# Point mutations in a minibinder against a bacterial protein acetyllysine N-acetyltransferase

The target was a bacterial protein acetyllysine N-acetyltransferase.

Target sequence: MTDKYLKILEKIQEADSIVIGASNGLSISEGYNIFVDDLSFRENFGDFREKYNFYNIIQGCFYSYPSEEEKWTFFSRMFEYFLYDKKPSMIMKNLYKLVKDKNYFVVTSNIDDHFTLSGFSKERLFEIEGNCRYLQCSDVCHDKIYFGDEILSKMAENQDNGKIPLELIPKCPKCGGKMQVHIEIDRSFLKDQSWQSSYKGYQDFINNSHNKKLVFLELGVGAKNQMIKAPFMNLVNHEKQATYITVNKGEIYIPNEIYAKSIGIDDDIEKVLRQLVKMKQSV

Starting minibinder sequence: MSSEDFIMDFFDYLIAILAEKRHDDPRLREAIQEFKEEMIEALRQGNFPDLQKALYQILKQLRFFLGLDDDEFDRLYDAAEEVFDDIRDD

A model of the two together, with the target as the first chain:
Amino acid sequence: MTDKYLKILEKIQEADSIVIGASNGLSISEGYNIFVDDLSFRENFGDFREKYNFYNIIQGCFYSYPSEEEKWTFFSRMFEYFLYDKKPSMIMKNLYKLVKDKNYFVVTSNIDDHFTLSGFSKERLFEIEGNCRYLQCSDVCHDKIYFGDEILSKMAENQDNGKIPLELIPKCPKCGGKMQVHIEIDRSFLKDQSWQSSYKGYQDFINNSHNKKLVFLELGVGAKNQMIKAPFMNLVNHEKQATYITVNKGEIYIPNEIYAKSIGIDDDIEKVLRQLVKMKQSV
Amino acid sequence: MSSEDFIMDFFDYLIAILAEKRHDDPRLREAIQEFKEEMIEALRQGNFPDLQKALYQILKQLRFFLGLDDDEFDRLYDAAEEVFDDIRDD
């Protein structure tokens, strides 16, 4: 284990480019487990649990609510769940310390805004599935997303029996129709100008890293998340000086084709990042 | 034909289309089996909005696994929506 940590740190320090890939396992390590019926879910969503018989946040995200009031009650609480204190976790601070002085790019399927919150540059960040702080027109009538902090906070603070006053319900400023959080639940997800620019930024970063010491640092990405794994594994296989580093508790998968270029750690991401920062500071 | 039989036929159809593009890949077959099981569970719960959203999410993961471009994905999703509508109306 110590030998793996030393090798990871050496690869990061030698890297010309680092691509960080992150999914739900990183959020879980921060204490945001959207897949469990825990105390936090029961305290924040107990009325939904009782009324609709769903038992975790992810089920609530995919539920088709019968009214805009109930939809926005759920999504305004989800916003508060991820962002109530608007401060970076120690895990995210340690990740930033590890890579802040490197040529990095972040690609994530997480929607919680925690990379931006933690000081990662928006120009070096591709949020594949959107961001819960932003709103879009549900009819996709125009190419714009809207920063939602103020209205989401007002909706979360002004609920009566799980209902939001009708005057707080967002309406599309162009067509007057329904709005939704800018996250990829279904086909209505708007790949707006900012999403396209971030995707191009990722593509350019990869192209500029050709034939360089390229490290893929994958954090909390399960085997079913092919939005991150498939491009990473393909690039590692084709780039001669690439290294694949994957950290995920309970599930590590490394194909035979890239095994010799890969380091897997089946452990808590908080523990791994804390130890890597500690060792970096001792060197 | 039962609703579960329609889902099984739908995934056999998807496998046939995808195999034409990628040749026979055991890892693809395993992934498709897992997605099929998720859709059958949503159907058994009687949650058709949940089934429709699960369809989208499953096909999105398959697009990245298979490297489908936007046009290929849109055509696959449109074909899948027609099958789903047949299941729902049956």

All structures and binding outcomes were computational predictions, and none was measured.

1. According to the prediction, F65N made the binder far better at holding the target. In helix 3 of the starting design, Phe65 had rested against target Gln226. Asn65 kept that contact and added a hydrogen bond, suggesting that an amide suited this polar neighbor better than an aromatic ring. Binder Asp25, Arg27 and Leu28 also gained contacts, while binder Phe64 lost some. This mutant became the template, the design on which further mutations were made.

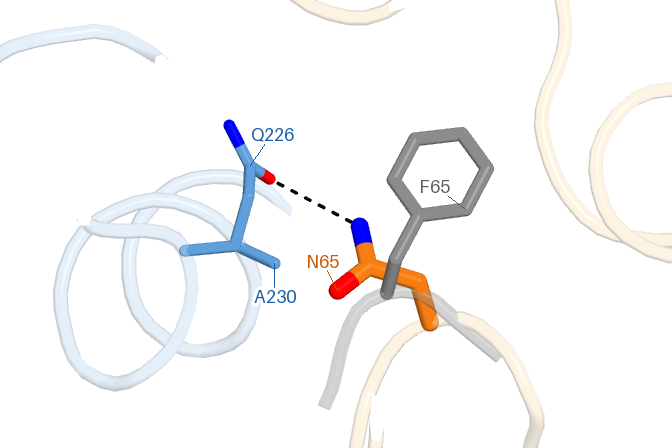
F65N is shown with target Gln226 and Ala230, the old side chain in gray, the new one in orange and the target residues in blue. Throughout, dashed lines are the polar contacts of just the one model drawn; a bond that most other predictions lack is treated as absent in the text.

2. Relative to the template, K53Y made the predicted interaction stronger. Lys53 in helix 3 had touched target Phe62 and Ile185 and hydrogen-bonded to Ser64 and the Phe62 backbone. Tyr53 instead lay against target Phe35, Ile58 and Phe62, a hydrophobic patch that probably favored a broad ring. The pose shifted, bringing binder Arg27 onto target Gln226, Ala230 and Met233. The mutation was carried forward.

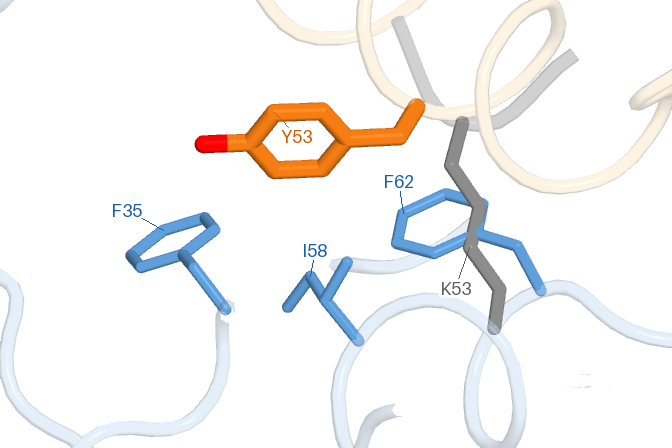
K53Y is shown with target Phe35, Ile58 and Phe62, the old binder superimposed on the new pose.

3. Introduced into this binder, Q61N was a neutral change for modelled binding. In helix 3, both amides hydrogen-bonded to the target backbone at Lys224, Gln226 and Met227, although packing moved from Asn225 to Gln226. Preserving those bonds probably made the shorter side chain acceptable. The template kept Gln61.

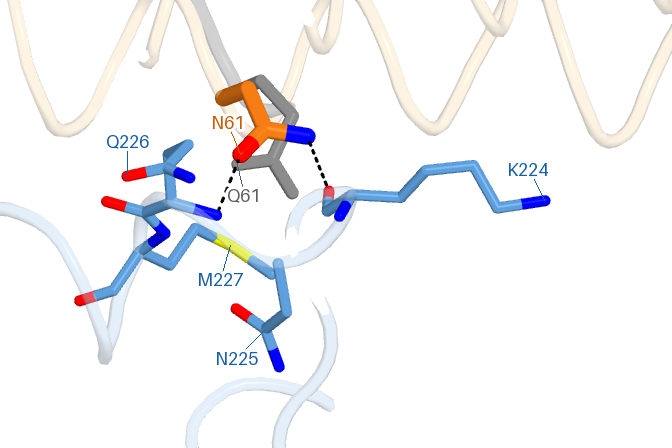
Q61N is shown with target Lys224, Asn225, Gln226 and Met227.

4. The prediction was that Y53N+Y77V made the binder far worse at holding the target. Asn53 gave up the tyrosine's hydrophobic seat and only grazed target Phe62, Ile185 and Asp186. In helix 4, Val77 still touched target Arg187 but lacked the hydrogen bond that Tyr77 had made to its backbone. The pose also shifted, displacing binder Arg27. Either lost tyrosine could have been responsible, and neither mutation was retained.

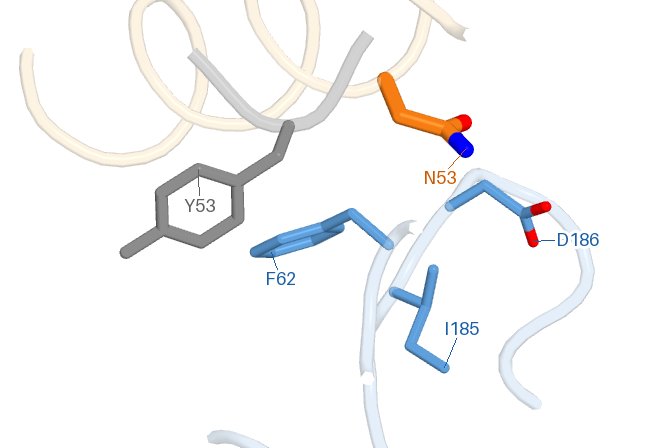
Y53N is shown with target Phe62, Ile185 and Asp186, the old binder superimposed on the new pose.

5. Compared with the template, E38K made the computed interaction much weaker. Glu38 in helix 2 had formed a salt bridge with target Lys224, whereas Lys38 found no lasting partner. The charge reversal probably replaced attraction with repulsion, and binder Arg27 lost its packing as well. Glu38 was kept.

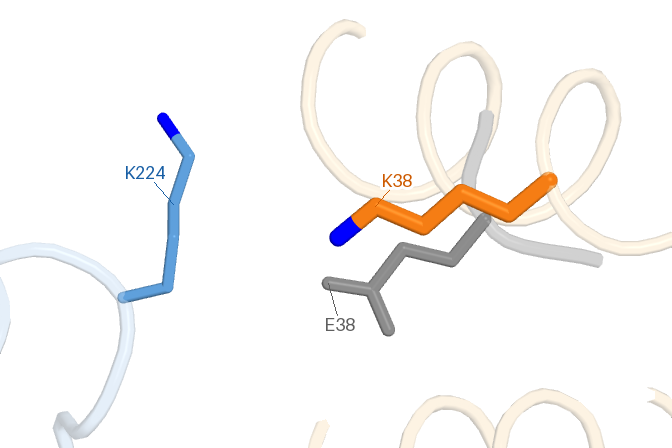
E38K is shown with target Lys224.

6. In this binder, D78E was neutral for predicted binding. Asp78 in helix 4 had formed a salt bridge with target Arg187, while the longer Glu78 made no consistent contact. This bridge therefore seemed dispensable, perhaps because binder Asp74 paired with the same arginine. The template was unchanged.

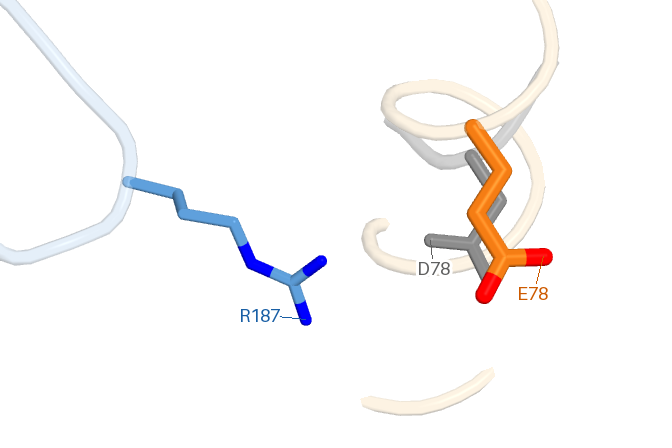
D78E is shown with target Arg187.

7. As modelled, R27Q made the binder worse at holding the target. From helix 2, Arg27 had stretched across target Gln226, Ala230 and Met233 and hydrogen-bonded to Asn234. The shorter Gln27 instead touched and hydrogen-bonded to target Tyr253, which apparently did not replace what the long arginine had provided. The mutation was discarded.

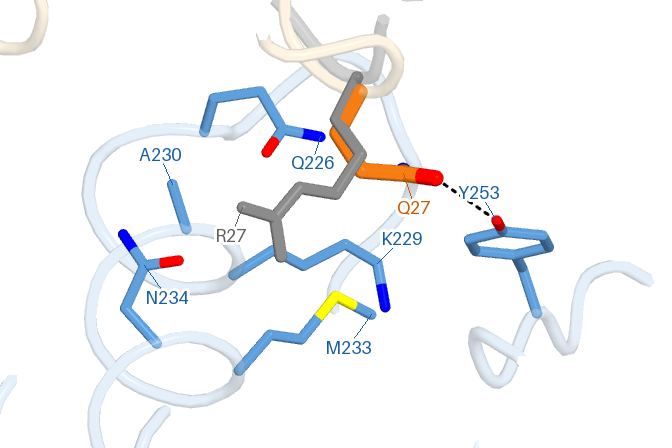
R27Q is shown with target residues including Gln226, Ala230, Met233, Asn234 and Tyr253.

8. Against the template, F35A+D50L made the predicted interaction far weaker. Binder Phe35 in helix 2 had leaned on target Lys224, and Asp50 in helix 3 had hydrogen-bonded to target Gln59. Neither replacement stayed in contact, plausibly because alanine lacked the reach and leucine the polar group. A new hydrogen bond from binder Asn47 to Gln59 did not compensate. The two effects could not be separated, and both mutations were dropped.

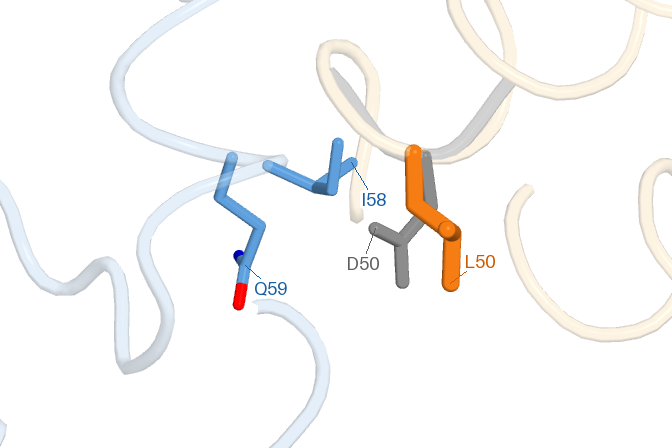
D50L is shown with target Ile58 and Gln59.

9. Placed in this binder, F64P was a large setback for computed binding. Phe64 had lain against target Met227, a nonpolar contact that Pro64 did not maintain. Proline lacks a backbone amide hydrogen and may also have distorted helix 3, consistent with the rearranged contacts elsewhere in the interface. Phe64 was retained.

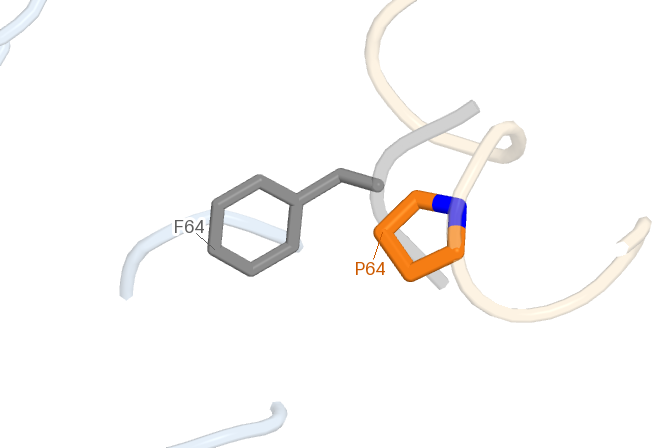
F64P is shown with the old binder superimposed on the new pose and no target residue near enough to draw.

10. According to the prediction, E34Y made the binder no better or worse at holding the target. Glu34 in helix 2 had touched target Lys224, and Tyr34 did likewise while adding a hydrogen bond. That bond may merely have offset the loss of a negative charge near the lysine. The template kept Glu34.

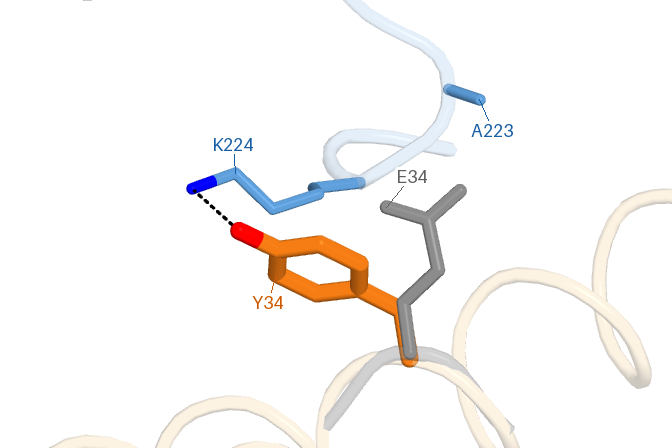
E34Y is shown with target Ala223 and Lys224.

11. Relative to the template, Y77P made the modelled interaction much weaker. Tyr77 had lain along target Arg187 and hydrogen-bonded to its backbone, whereas Pro77 scarcely reached it. Binder Tyr56 also lost its hold on target Glu184. Removal of the tyrosine and strain in helix 4 may both have contributed, and the mutant was set aside.

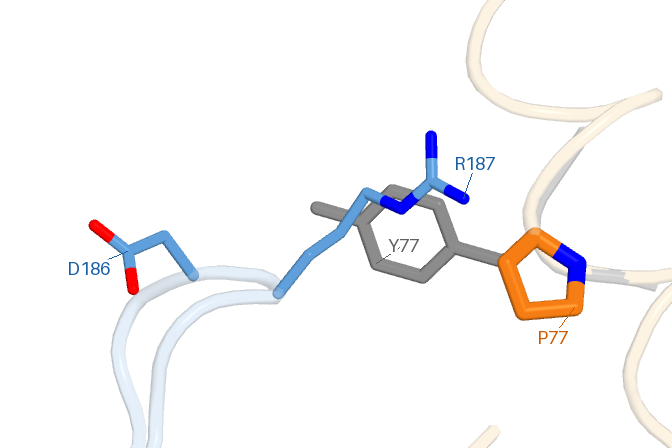
Y77P is shown with target Asp186 and Arg187.

12. Introduced into the template, D74E was a neutral change for predicted binding. Both Asp74 and Glu74 formed a salt bridge from helix 4 to target Arg187, suggesting that the pairing could accommodate an extra methylene group. Asp74 remained in place.

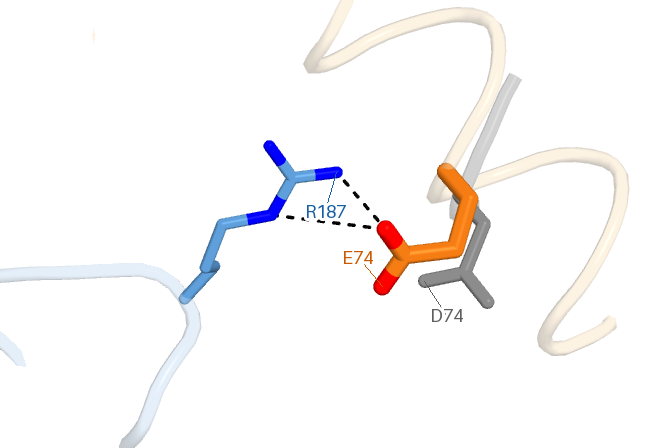
D74E is shown with target Arg187.

13. In the prediction, D74Y made the binder far worse at holding the target. Tyr74 still touched target Arg187 but, being uncharged, could not form the salt bridge. Together with the tolerance for glutamate, this implied that negative charge mattered more here than exact length. The mutation was not kept.

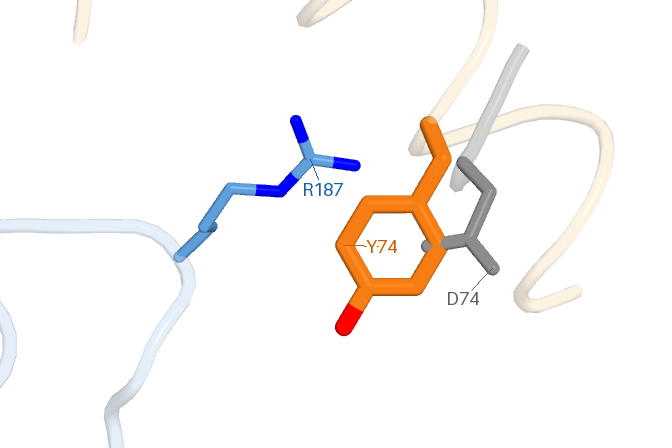
D74Y is shown with target Arg187.

14. Compared with the template, L28K+P49L made the computed interaction far weaker. Leu28 in helix 2 had only brushed target Gln226, and Lys28 had no stable partner. In helix 3, Leu49 met target Gln59, Phe62 and Tyr63, as Pro49 had. These local contacts did not explain the result, although binder Arg27 and Ala31 lost packing, hinting at an indirect effect. Neither mutation could be singled out, and both were discarded.

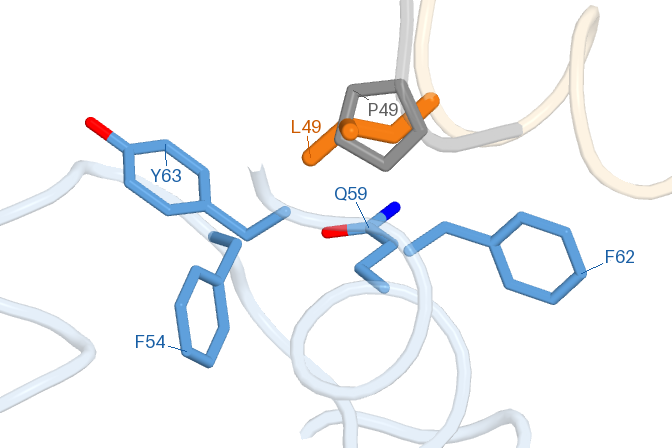
P49L is shown with target Phe54, Gln59, Phe62 and Tyr63.

15. In this binder, Q52A+Y56M was an improvement for predicted binding. Both positions lay in helix 3, where Ala52 preserved the glutamine's contact with target Phe62. Met56 gave up the tyrosine's hydrogen bonds to target Glu184 and the Asp186 backbone, but still lay along Glu184, Ile185 and Asp186 and now reached Phe62. Binder Lys60 also gained contact with target Met227. A flexible nonpolar chain may have fitted this surface better, perhaps helped by a smaller neighbor, but neither mutation was tested alone. Both entered the template.

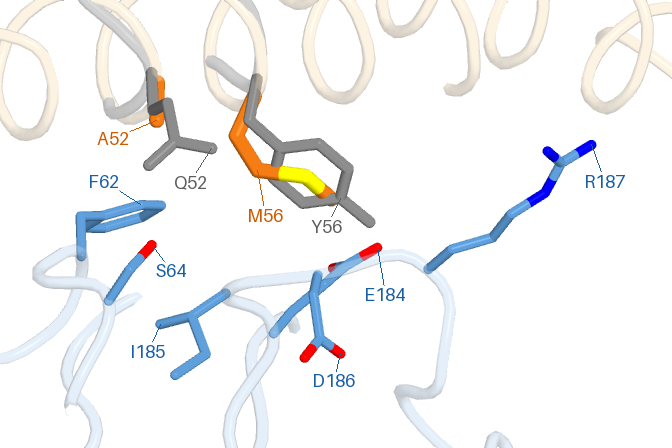
Q52A+Y56M is shown with target Phe62, Ser64, Glu184, Ile185, Asp186 and Arg187.

16. Relative to the new template, N47D made the predicted interaction weaker. This binder loop position only skimmed target Gln59 with either side chain, so its own contacts offered no explanation. Binder Gln61 lost its hydrogen bond to the backbone of target Lys224, which may have contributed. Asn47 was kept.

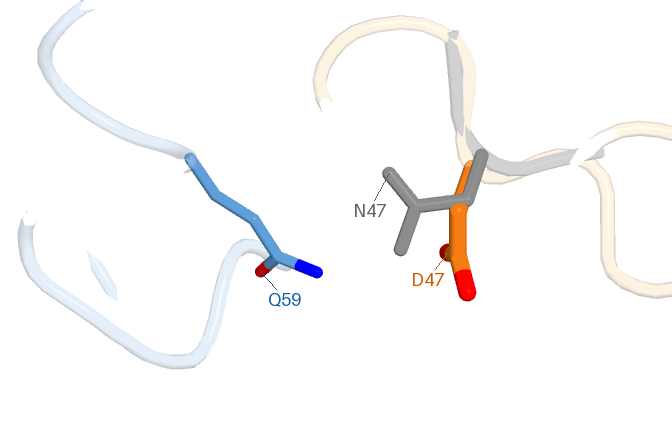
N47D is shown with target Gln59.

The best design overall carried Q52A+K53Y+Y56M+F65N. It was predicted to bind far better than the starting design, and its interface was modelled with confidence.

Final sequence: MSSEDFIMDFFDYLIAILAEKRHDDPRLREAIQEFKEEMIEALRQGNFPDLAYALMQILKQLRFNLGLDDDEFDRLYDAAEEVFDDIRDD

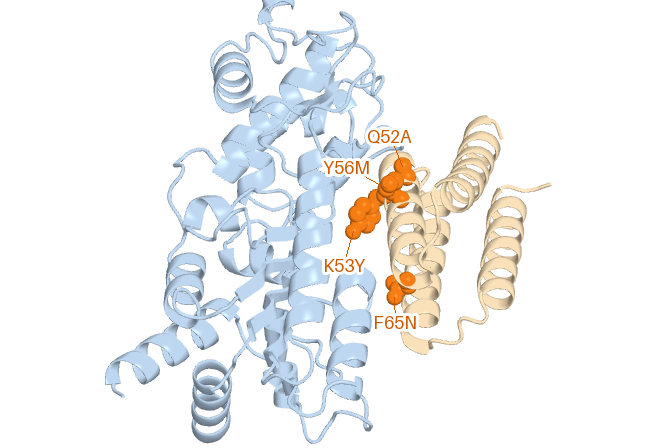
The final complex is shown with the target in pale blue, the binder in pale orange and the side chains that differ from the start as orange spheres.

Taken together, the predictions favored a binder whose helix 3 matched both nonpolar and polar parts of the target. Around target Phe62, this meant an aromatic residue at binder position 53, with alanine at 52 and methionine at 56 supported only as a pair. Around target Gln226 and Met227, it meant asparagine at 65, an amide of either length at 61 and phenylalanine at 64. On the flanking helices, the predictions favored the long arginine at 27, an acid at 38 facing target Lys224, and an acid at 74 with tyrosine at 77 facing target Arg187. Binder positions 34 and 78 tolerated the substitutions tried. The changes to avoid were a positive charge at 38, loss of the charge at 74, proline at 64 or 77 and, less severely, glutamine at 27 or aspartate at 47. The pairs Y53N+Y77V, F35A+D50L and L28K+P49L were also strongly disfavored.